# Nanobody design against a DUF6573 family protein from Colwelliaceae

Target sequence: MDSELIDVSETAADVGYGFNTIGAPVFLTQKLWNLCVHWEQKNTDEQGFQEQNARLWDVLFICGTSLELNLQSFFNSMSHQYSILVIPRDGTSTAPVRAQLEASGNSEQGTLEIDLIDLVPNESEAW

Starting nanobody, numbered sequentially along the chain: DVQLQASGGGSVQAGGSLRLSCVASQNVFSKGGGGWYRQVPGSQRERVALIAGLNLIYAGSVEGRFTISRDNAKNSIYLQMNNLKPEDSAVYYCRAFYKGHYWGQGTQVTVSS

In silico complex, binder last:
């Protein structure tokens, strides 16, 4: 098993939008969970205050709302790419970076899985 | 049981600004998210702006003019509305996303030509 999956279906249902339209159980990969969601007091001491549940809502809110706007594309490819701002749980980062994420449909299991593809610098467009 | 109180509506001329406030009875905006919606009579409520942890979403029609923000110490979210247009006239509702959904009472915004 490459990684264990974390079931976030209850929160995804509370988010709604594309998650309700698709209606599948929603899972995060362990990589995404560990870097972008999991948060405890020692992380706050090192990197500033964050809340694990709010971090989970960032992952799912952006997914659900952008999925709702891109349903045709999702159903054609069973893939939805999006990005969020996050302070990764790496012990040192104090400013947001951009996490590139992908929600993939698994037609055999009838599930959605969200994975972390890359963390890239958060570059503001000057223009 | 979470209660949300929205305020700050009023009447302004086109091009003017207003700042809406929404205060929660519990610390819900930091633990989940919040947002502003608006409704014109005869239409469904439409999303205006959402905020979660670090991420913001705006409706295309208000992007660049409206700014959502949050103050966790005051259990509050805000909507700064600049360069208002007559089509922004609506009842504005705040919403909290935390173990379900909670709505505030509306506050009327009226923008005259």
């Amino acid at each position: 098993m490459d990684s264990e999956l974390i079931d976030v279906s209850e929160t995804a249902a509370d988010v709604g939008y594309g998650f309700n339209t698709i209606g599948a159980p929603v899972f995060l990969t362990q990589k995404l969970w560990n870097l972008c969601v999991h948060w405890e007091q020692k992380n706050t001491d090192e990197q500033g205050f964050q809340e694990q549940n709010a971090r989970l809502w960032d992952v799912l809110f952006i997914c659900g709302t952008s999925l709702e706007l891109n349903l045709q594309s999702f159903f054609n490819s069973m893939s939805h790419q999006y990005s969020i701002l996050v302070i990764p749980r790496d012990g040192t980062s104090t400013a947001p970076v951009r996490a590139q994420l992908e929600a993939s449909g698994n037609s055999e299991q009838g599930t959605l899985e969200i994975d972390l593809i890359d963390l890239v610098p958060n570059e503001s467009e000057a223009w | 049981d979470v209660q949300l109180q929205a305020s700050g509506g009023g009447s302004v001329q086109a091009g003017g600004s207003l700042r809406l406030s929404c205060v929660a009875s519990q610390n819900v905006f930091s633990k989940g998210g919040g947002g502003w919606y608006r409704q014109v009579p005869g239409s469904q409520r439409e999303r205006v702006a959402l905020i979660a942890g670090l991420n913001l979403i705006y409706a295309g029609s208000v992007e660049g003019r409206f700014t959502i923000s949050r103050d966790n110490a005051k259990n509050s979210i805000y909507l700064q509305m600049n360069n208002l247009k007559p089509e922004d006239s609506a009842v504005y509702y705040c919403r909290a996303f935390y173990k379900g959904h909670y709505w505030g009472q509306g506050t009327q915004v009226t923008v005259s030509s």

All structures and binding outcomes here were computed, not measured.

## CDR1 and CDR2 at the target's helices

With alanine 52 to threonine in CDR2, the binder was predicted to bind about as tightly as its parent, the starting design. Ala52 had packed against target Trp57 and Asp58, whereas threonine hydrogen-bonded to Asp58 and packed against Asp58 and Phe61. The new bond brought no net gain, and the mutation was dropped.

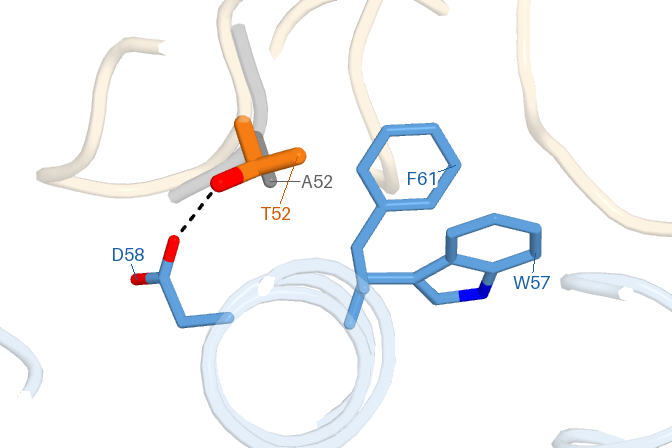
Alanine 52 to threonine beside target Trp57, Asp58 and Phe61, with the old side chain gray, the new one orange and target residues blue. Only one of the repeated predictions is pictured each time, with dashes for its possible hydrogen bonds; the text counts only contacts that most of the models share.

Introducing serine 30 to alanine in CDR1 and arginine 95 to lysine in CDR3 left predicted affinity essentially unchanged. Either residue at 30 only grazed target Glu51 and Ala54, and lysine lost the arginine's faint contact with target Tyr17. Neither mutation was kept.

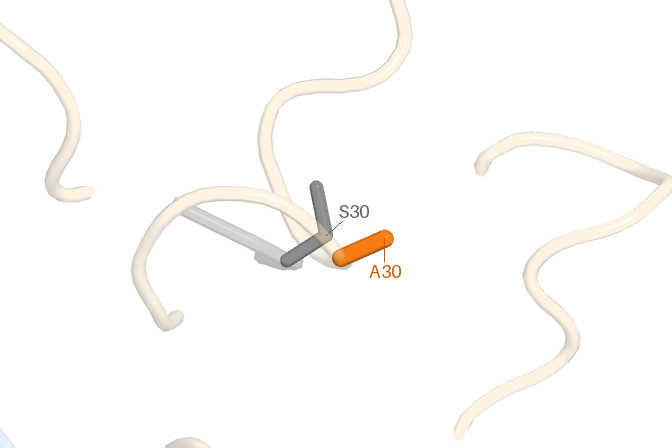
Serine 30 to alanine, with no target residue near enough to draw.

Glycine 53 to serine and leucine 54 to glycine were tried together in CDR2, and modelled binding dropped sharply. Both original residues had made backbone hydrogen bonds to target Asp58, and the leucine had packed against target Leu85, Val86 and Pro96. The design had no reliable placement. Losing that hydrophobic side chain was a plausible cause, though the mutations were not separated.

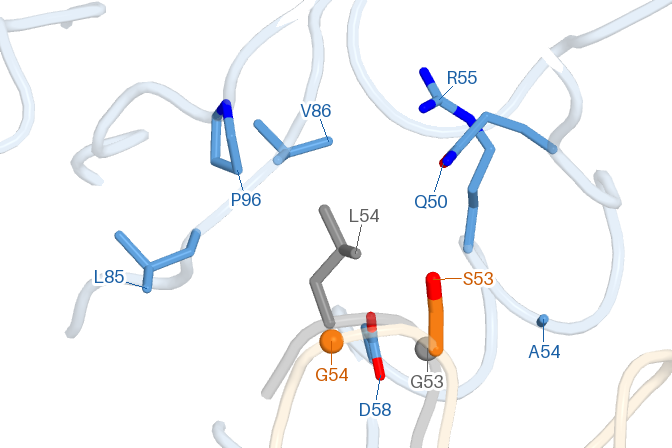
Glycine 53 to serine and leucine 54 to glycine near target Asp58, Leu85, Val86 and Pro96.

With glycine 33 to alanine in place in CDR1, the binder far outperformed the parent in prediction. Glycine had made no consistent contact, but the added methyl group packed against target Phe61, probably filling a small gap beside the ring. Binder Arg95 and Phe97 also engaged target Tyr17, and binder Leu50 reached target Thr65. Despite some lost contacts at binder Lys31 and Ala52, this design became the parent.

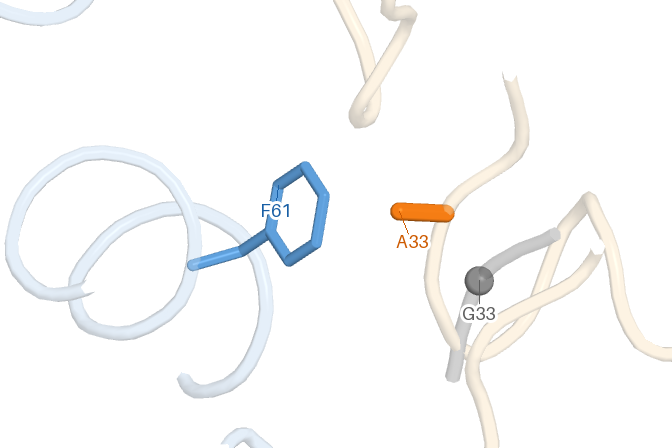
Glycine 33 to alanine beside target Phe61.

## Side chains around target Phe61, Ile62 and Asn53

With isoleucine 57 to glutamine in CDR2, the binder appeared in the model to bind less tightly. Isoleucine had rested on target Ile62, while glutamine found no lasting partner. A polar amide presumably suited this hydrophobic spot poorly.

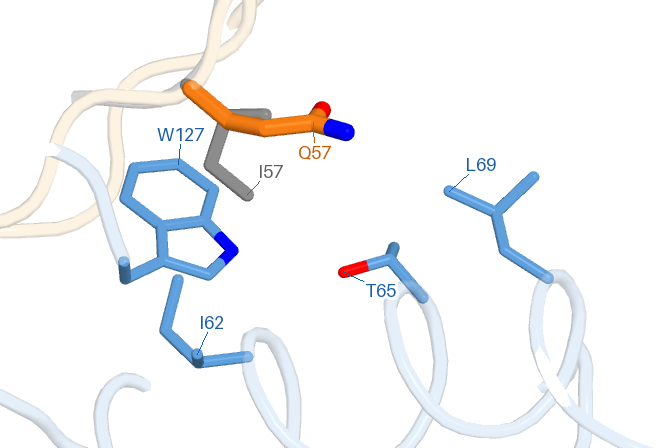
Isoleucine 57 to glutamine near target Ile62, Thr65, Leu69 and Trp127.

Introducing leucine 50 to alanine in CDR2 greatly decreased predicted affinity. Leucine had spanned target Phe61 and Thr65, but alanine reached only Phe61. New packing by binder Ala33 and Ile57 apparently could not make up for the shorter side chain.

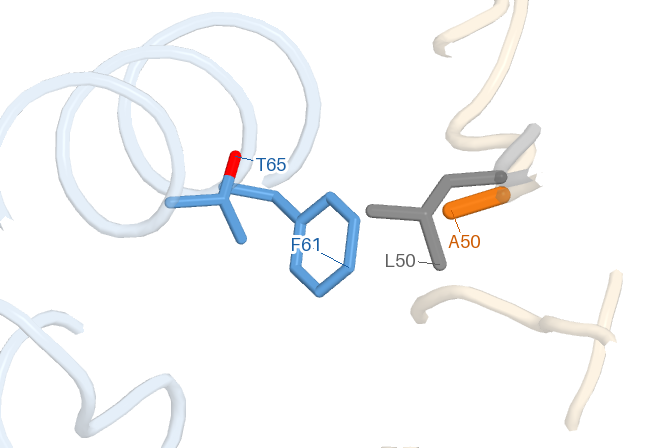
Leucine 50 to alanine beside target Phe61 and Thr65.

Asparagine 55 to phenylalanine was tried in CDR2, and computed binding fell steeply. Asparagine had fitted against target Ile62, Ile84 and Leu85 while hydrogen-bonding to the backbone of Leu85, in a strand. No dependable complex emerged with phenylalanine, whose ring could not form that bond and may have been too bulky.

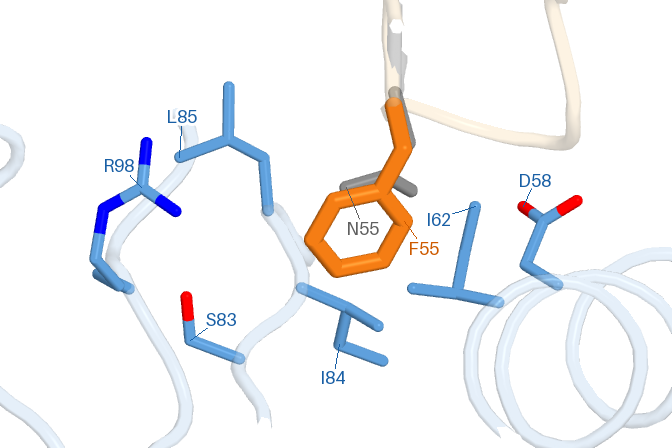
Asparagine 55 to phenylalanine, overlaid on the parent's pose, near target Ile62, Ile84 and Leu85.

With lysine 31 to aspartate in place in CDR1, the binder fell far short of the parent in prediction and could not be positioned with confidence. Lysine had only brushed target Asn53, Ala54 and Trp57, so its contacts did not explain the loss. Repulsion between the new negative charge and nearby target Glu51 was one possibility.

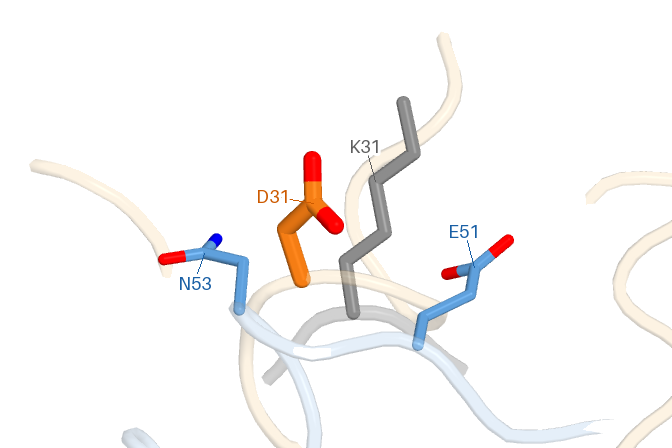
Lysine 31 to aspartate near target Glu51 and Asn53.

## CDR2 beside target Asp58

With alanine 52 to serine and leucine 56 to alanine, both in CDR2, the binder was predicted to bind more tightly. Serine kept the alanine's packing on target Phe61 and added a hydrogen bond to target Asp58, while neither residue at 56 held a steady contact. Binder Lys31 and Leu54 gained backbone hydrogen bonds, and binder Ala33 reached target Trp57. A small hydroxyl plausibly suited the carboxylate, but threonine's similar bond had brought no gain, and serine was not tested alone. Both mutations passed into the new parent.

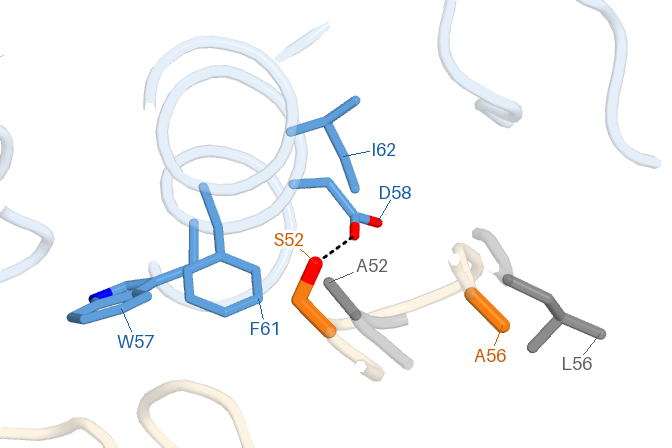
Alanine 52 to serine and leucine 56 to alanine, with target Trp57, Asp58, Phe61 and Ile62.

Introducing serine 52 to asparagine sharply decreased predicted affinity and left no trustworthy pose. Asparagine can also donate hydrogen bonds, but its larger amide probably did not fit where serine had sat against target Asp58 and Phe61.

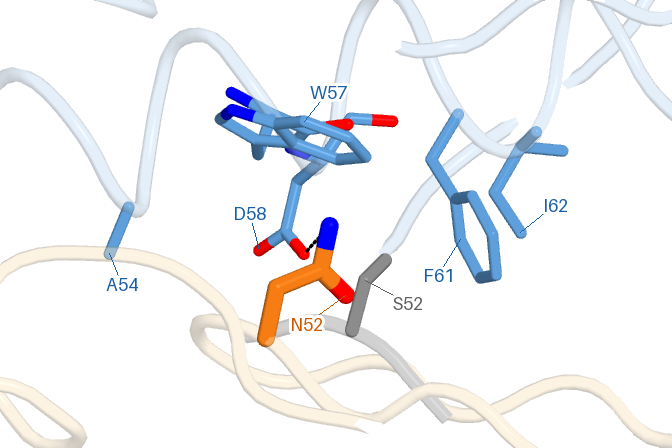
Serine 52 to asparagine among target Ala54, Trp57, Asp58, Phe61 and Ile62.

## The target's aromatic patch and its surroundings

Leucine 50 to tyrosine in CDR2 was tried with phenylalanine 97 to alanine in CDR3, and modelled binding dropped heavily. Tyrosine preserved the leucine's contacts with target Phe61 and Thr65. Phe97, however, had packed against target Tyr17, Trp57 and Phe61, and alanine retained only Trp57. The missing ring seemed the likelier cause, though the tyrosine could have contributed.

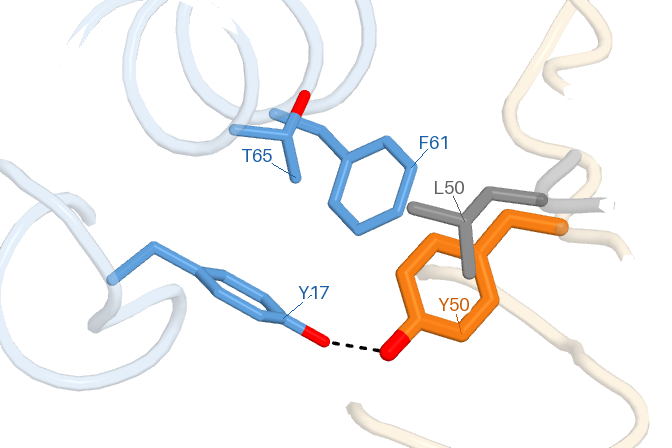
Leucine 50 to tyrosine beside target Tyr17, Phe61 and Thr65.

With glycine 32 to tyrosine in place in CDR1, the binder underperformed the parent in prediction. Tyrosine packed against target Trp57, which glycine had scarcely reached. Yet binder Tyr98 lost its own contact with Trp57, binder Leu50 left target Thr65, and binder Lys99 lost a backbone bond to target Asp14. The ring may have displaced its neighbors.

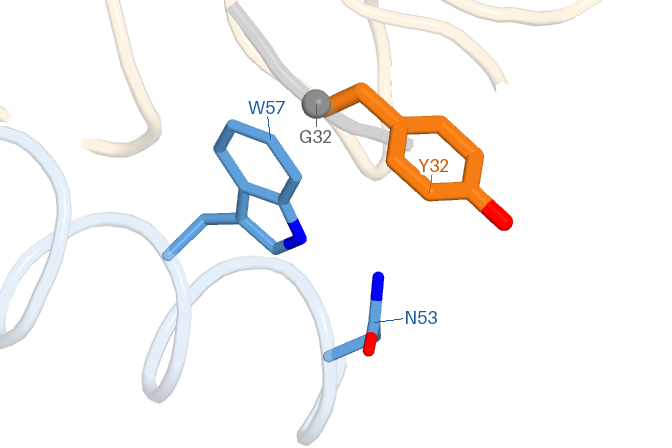
Glycine 32 to tyrosine near target Asn53 and Trp57.

With arginine 95 to tyrosine and phenylalanine 97 to tryptophan in CDR3, the binder appeared in the model to bind much less tightly. The arginine's hydrogen bond to target Tyr17 vanished. Tryptophan packed against target Asp14 and Trp57 but gave up the phenylalanine's contacts with Tyr17 and Phe61. Either mutation could have been responsible.

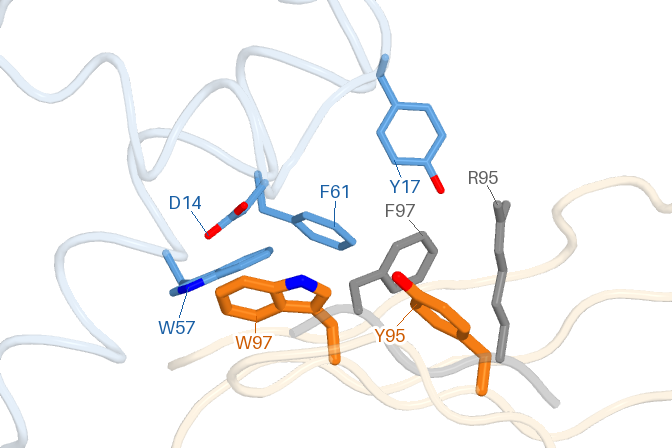
Arginine 95 to tyrosine and phenylalanine 97 to tryptophan near target Asp14, Tyr17, Trp57 and Phe61.

Introducing serine 52 to valine in CDR2 and lysine 99 to arginine in CDR3 decreased predicted affinity. Arginine kept the lysine's backbone bond to target Asp14. Valine packed more widely than serine, against target Trp57, Asp58, Phe61 and Ile62, but both position 52 and the backbone of binder Gly53 lost their hydrogen bonds to Asp58. Leaving that carboxylate with fewer partners may have outweighed the extra packing.

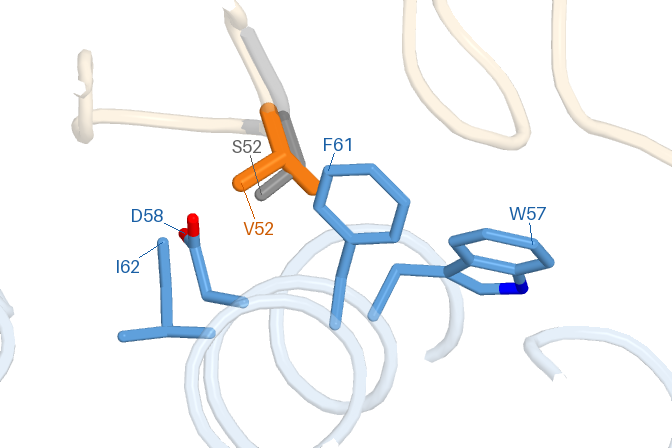
Serine 52 to valine among target Trp57, Asp58, Phe61 and Ile62.

## The rim near target Asp14 and Glu51

Histidine 101 to valine was tried in CDR3, and computed binding declined. Histidine had hydrogen-bonded to the backbone of target Asp14 and Val15. Valine, with no polar side-chain atoms, made no stable contact, which likely explained the loss.

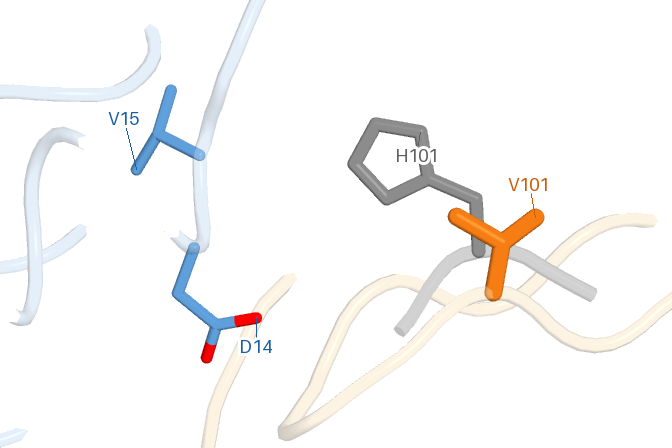
Histidine 101 to valine beside target Asp14 and Val15.

With lysine 31 to tyrosine in CDR1 and tyrosine 98 to tryptophan in CDR3, the binder trailed the parent badly in prediction. Tyr31 kept a backbone bond to target Asn53 and packed against target Glu51, but lost the one to target Trp57. Trp98 only skimmed Trp57, where tyrosine had packed, and binder Lys99 and Gly100 lost their backbone bonds to target Asp14. Together, the bulkier residues seemed to unseat CDR3.

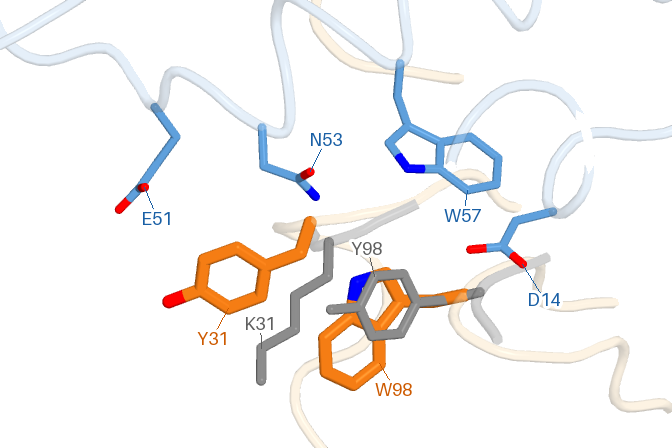
Lysine 31 to tyrosine and tyrosine 98 to tryptophan near target Asp14, Glu51, Asn53 and Trp57.

## CDR1 and CDR2 along the target's Ala54 to Phe61 stretch

With alanine 33 to glycine, a reversal of the earlier mutation, the binder was predicted to bind far less tightly. Alanine had packed against target Trp57 and Phe61, whereas glycine merely grazed Trp57. Binder Tyr98, Lys99 and Gly100 also lost contacts, suggesting that this one methyl group helped seat the wider interface.

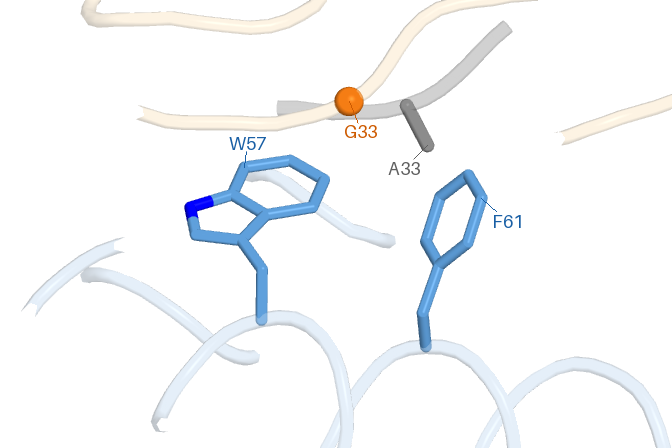
Alanine 33 to glycine beside target Trp57 and Phe61.

Introducing glycine 53 to tyrosine in CDR2 increased predicted affinity. Tyrosine kept the glycine's backbone bond to target Asp58, packed against target Gln50, Ala54 and Arg55, and hydrogen-bonded to the backbone of target Glu51. Binder Leu54 lost contact with target Leu85, but the ring apparently more than compensated by covering unused surface. The mutation was kept, and it showed that position 53 did not require glycine.

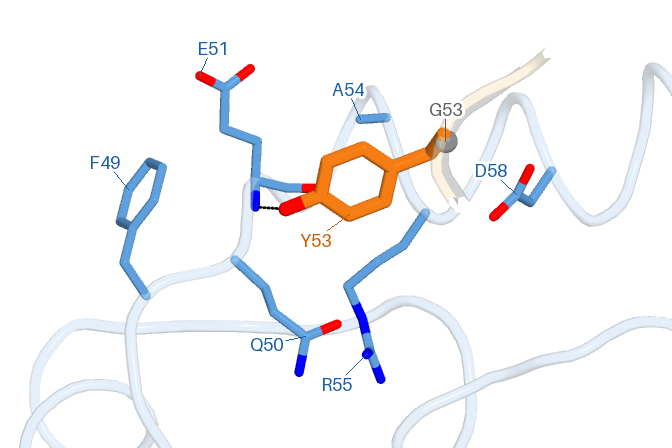
Glycine 53 to tyrosine among target Phe49, Gln50, Glu51, Ala54, Arg55 and Asp58.

## What the predictions favored

That last design was the best overall, with a confidently modelled interface and far stronger predicted binding than the start. It carried glycine 33 to alanine, alanine 52 to serine, glycine 53 to tyrosine and leucine 56 to alanine.

Final sequence: DVQLQASGGGSVQAGGSLRLSCVASQNVFSKGAGGWYRQVPGSQRERVALISYLNAIYAGSVEGRFTISRDNAKNSIYLQMNNLKPEDSAVYYCRAFYKGHYWGQGTQVTVSS

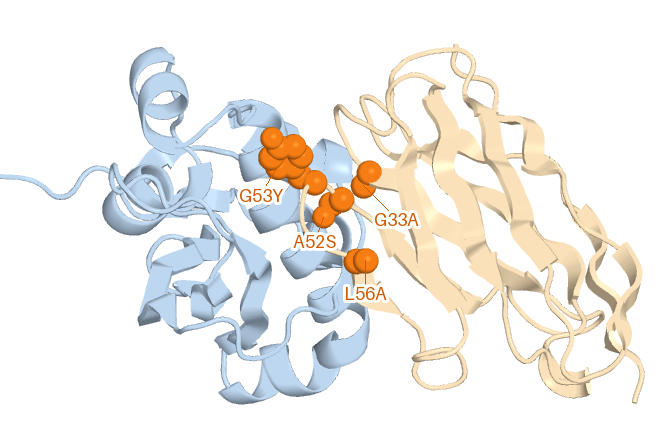
The final complex, with the target pale blue, the binder pale orange and the changed side chains as orange spheres.

The predictions favored a closely fitted hydrophobic center over target Trp57, Phe61 and Ile62, supplied by binder Ala33, Leu50, Ile57, Phe97 and Tyr98. Beside it, target Asp58 was best served by hydrogen bonds from a small binder Ser52, from Asn55 and from the backbone at 53 and 54. Binder Asn55 and Leu54 also held the target's strand, while Tyr53 extended the interface toward target Glu51. On the other flank, binder Tyr37 and Arg95 bonded to target Tyr17, and binder His101 and the backbone at 99 and 100 anchored CDR3 at target Asp14.

On the binder, the predictions disfavored trimming the side chains at 33 or 50, placing rings at 32 or 55, and using aspartate at 31, asparagine at 52, glutamine at 57 or valine at 101. Paired mutations also cautioned, less conclusively, against replacing Leu54, Phe97 or Tyr98. Added bulk was favored where it reached free target surface and left the existing hydrogen bonds intact.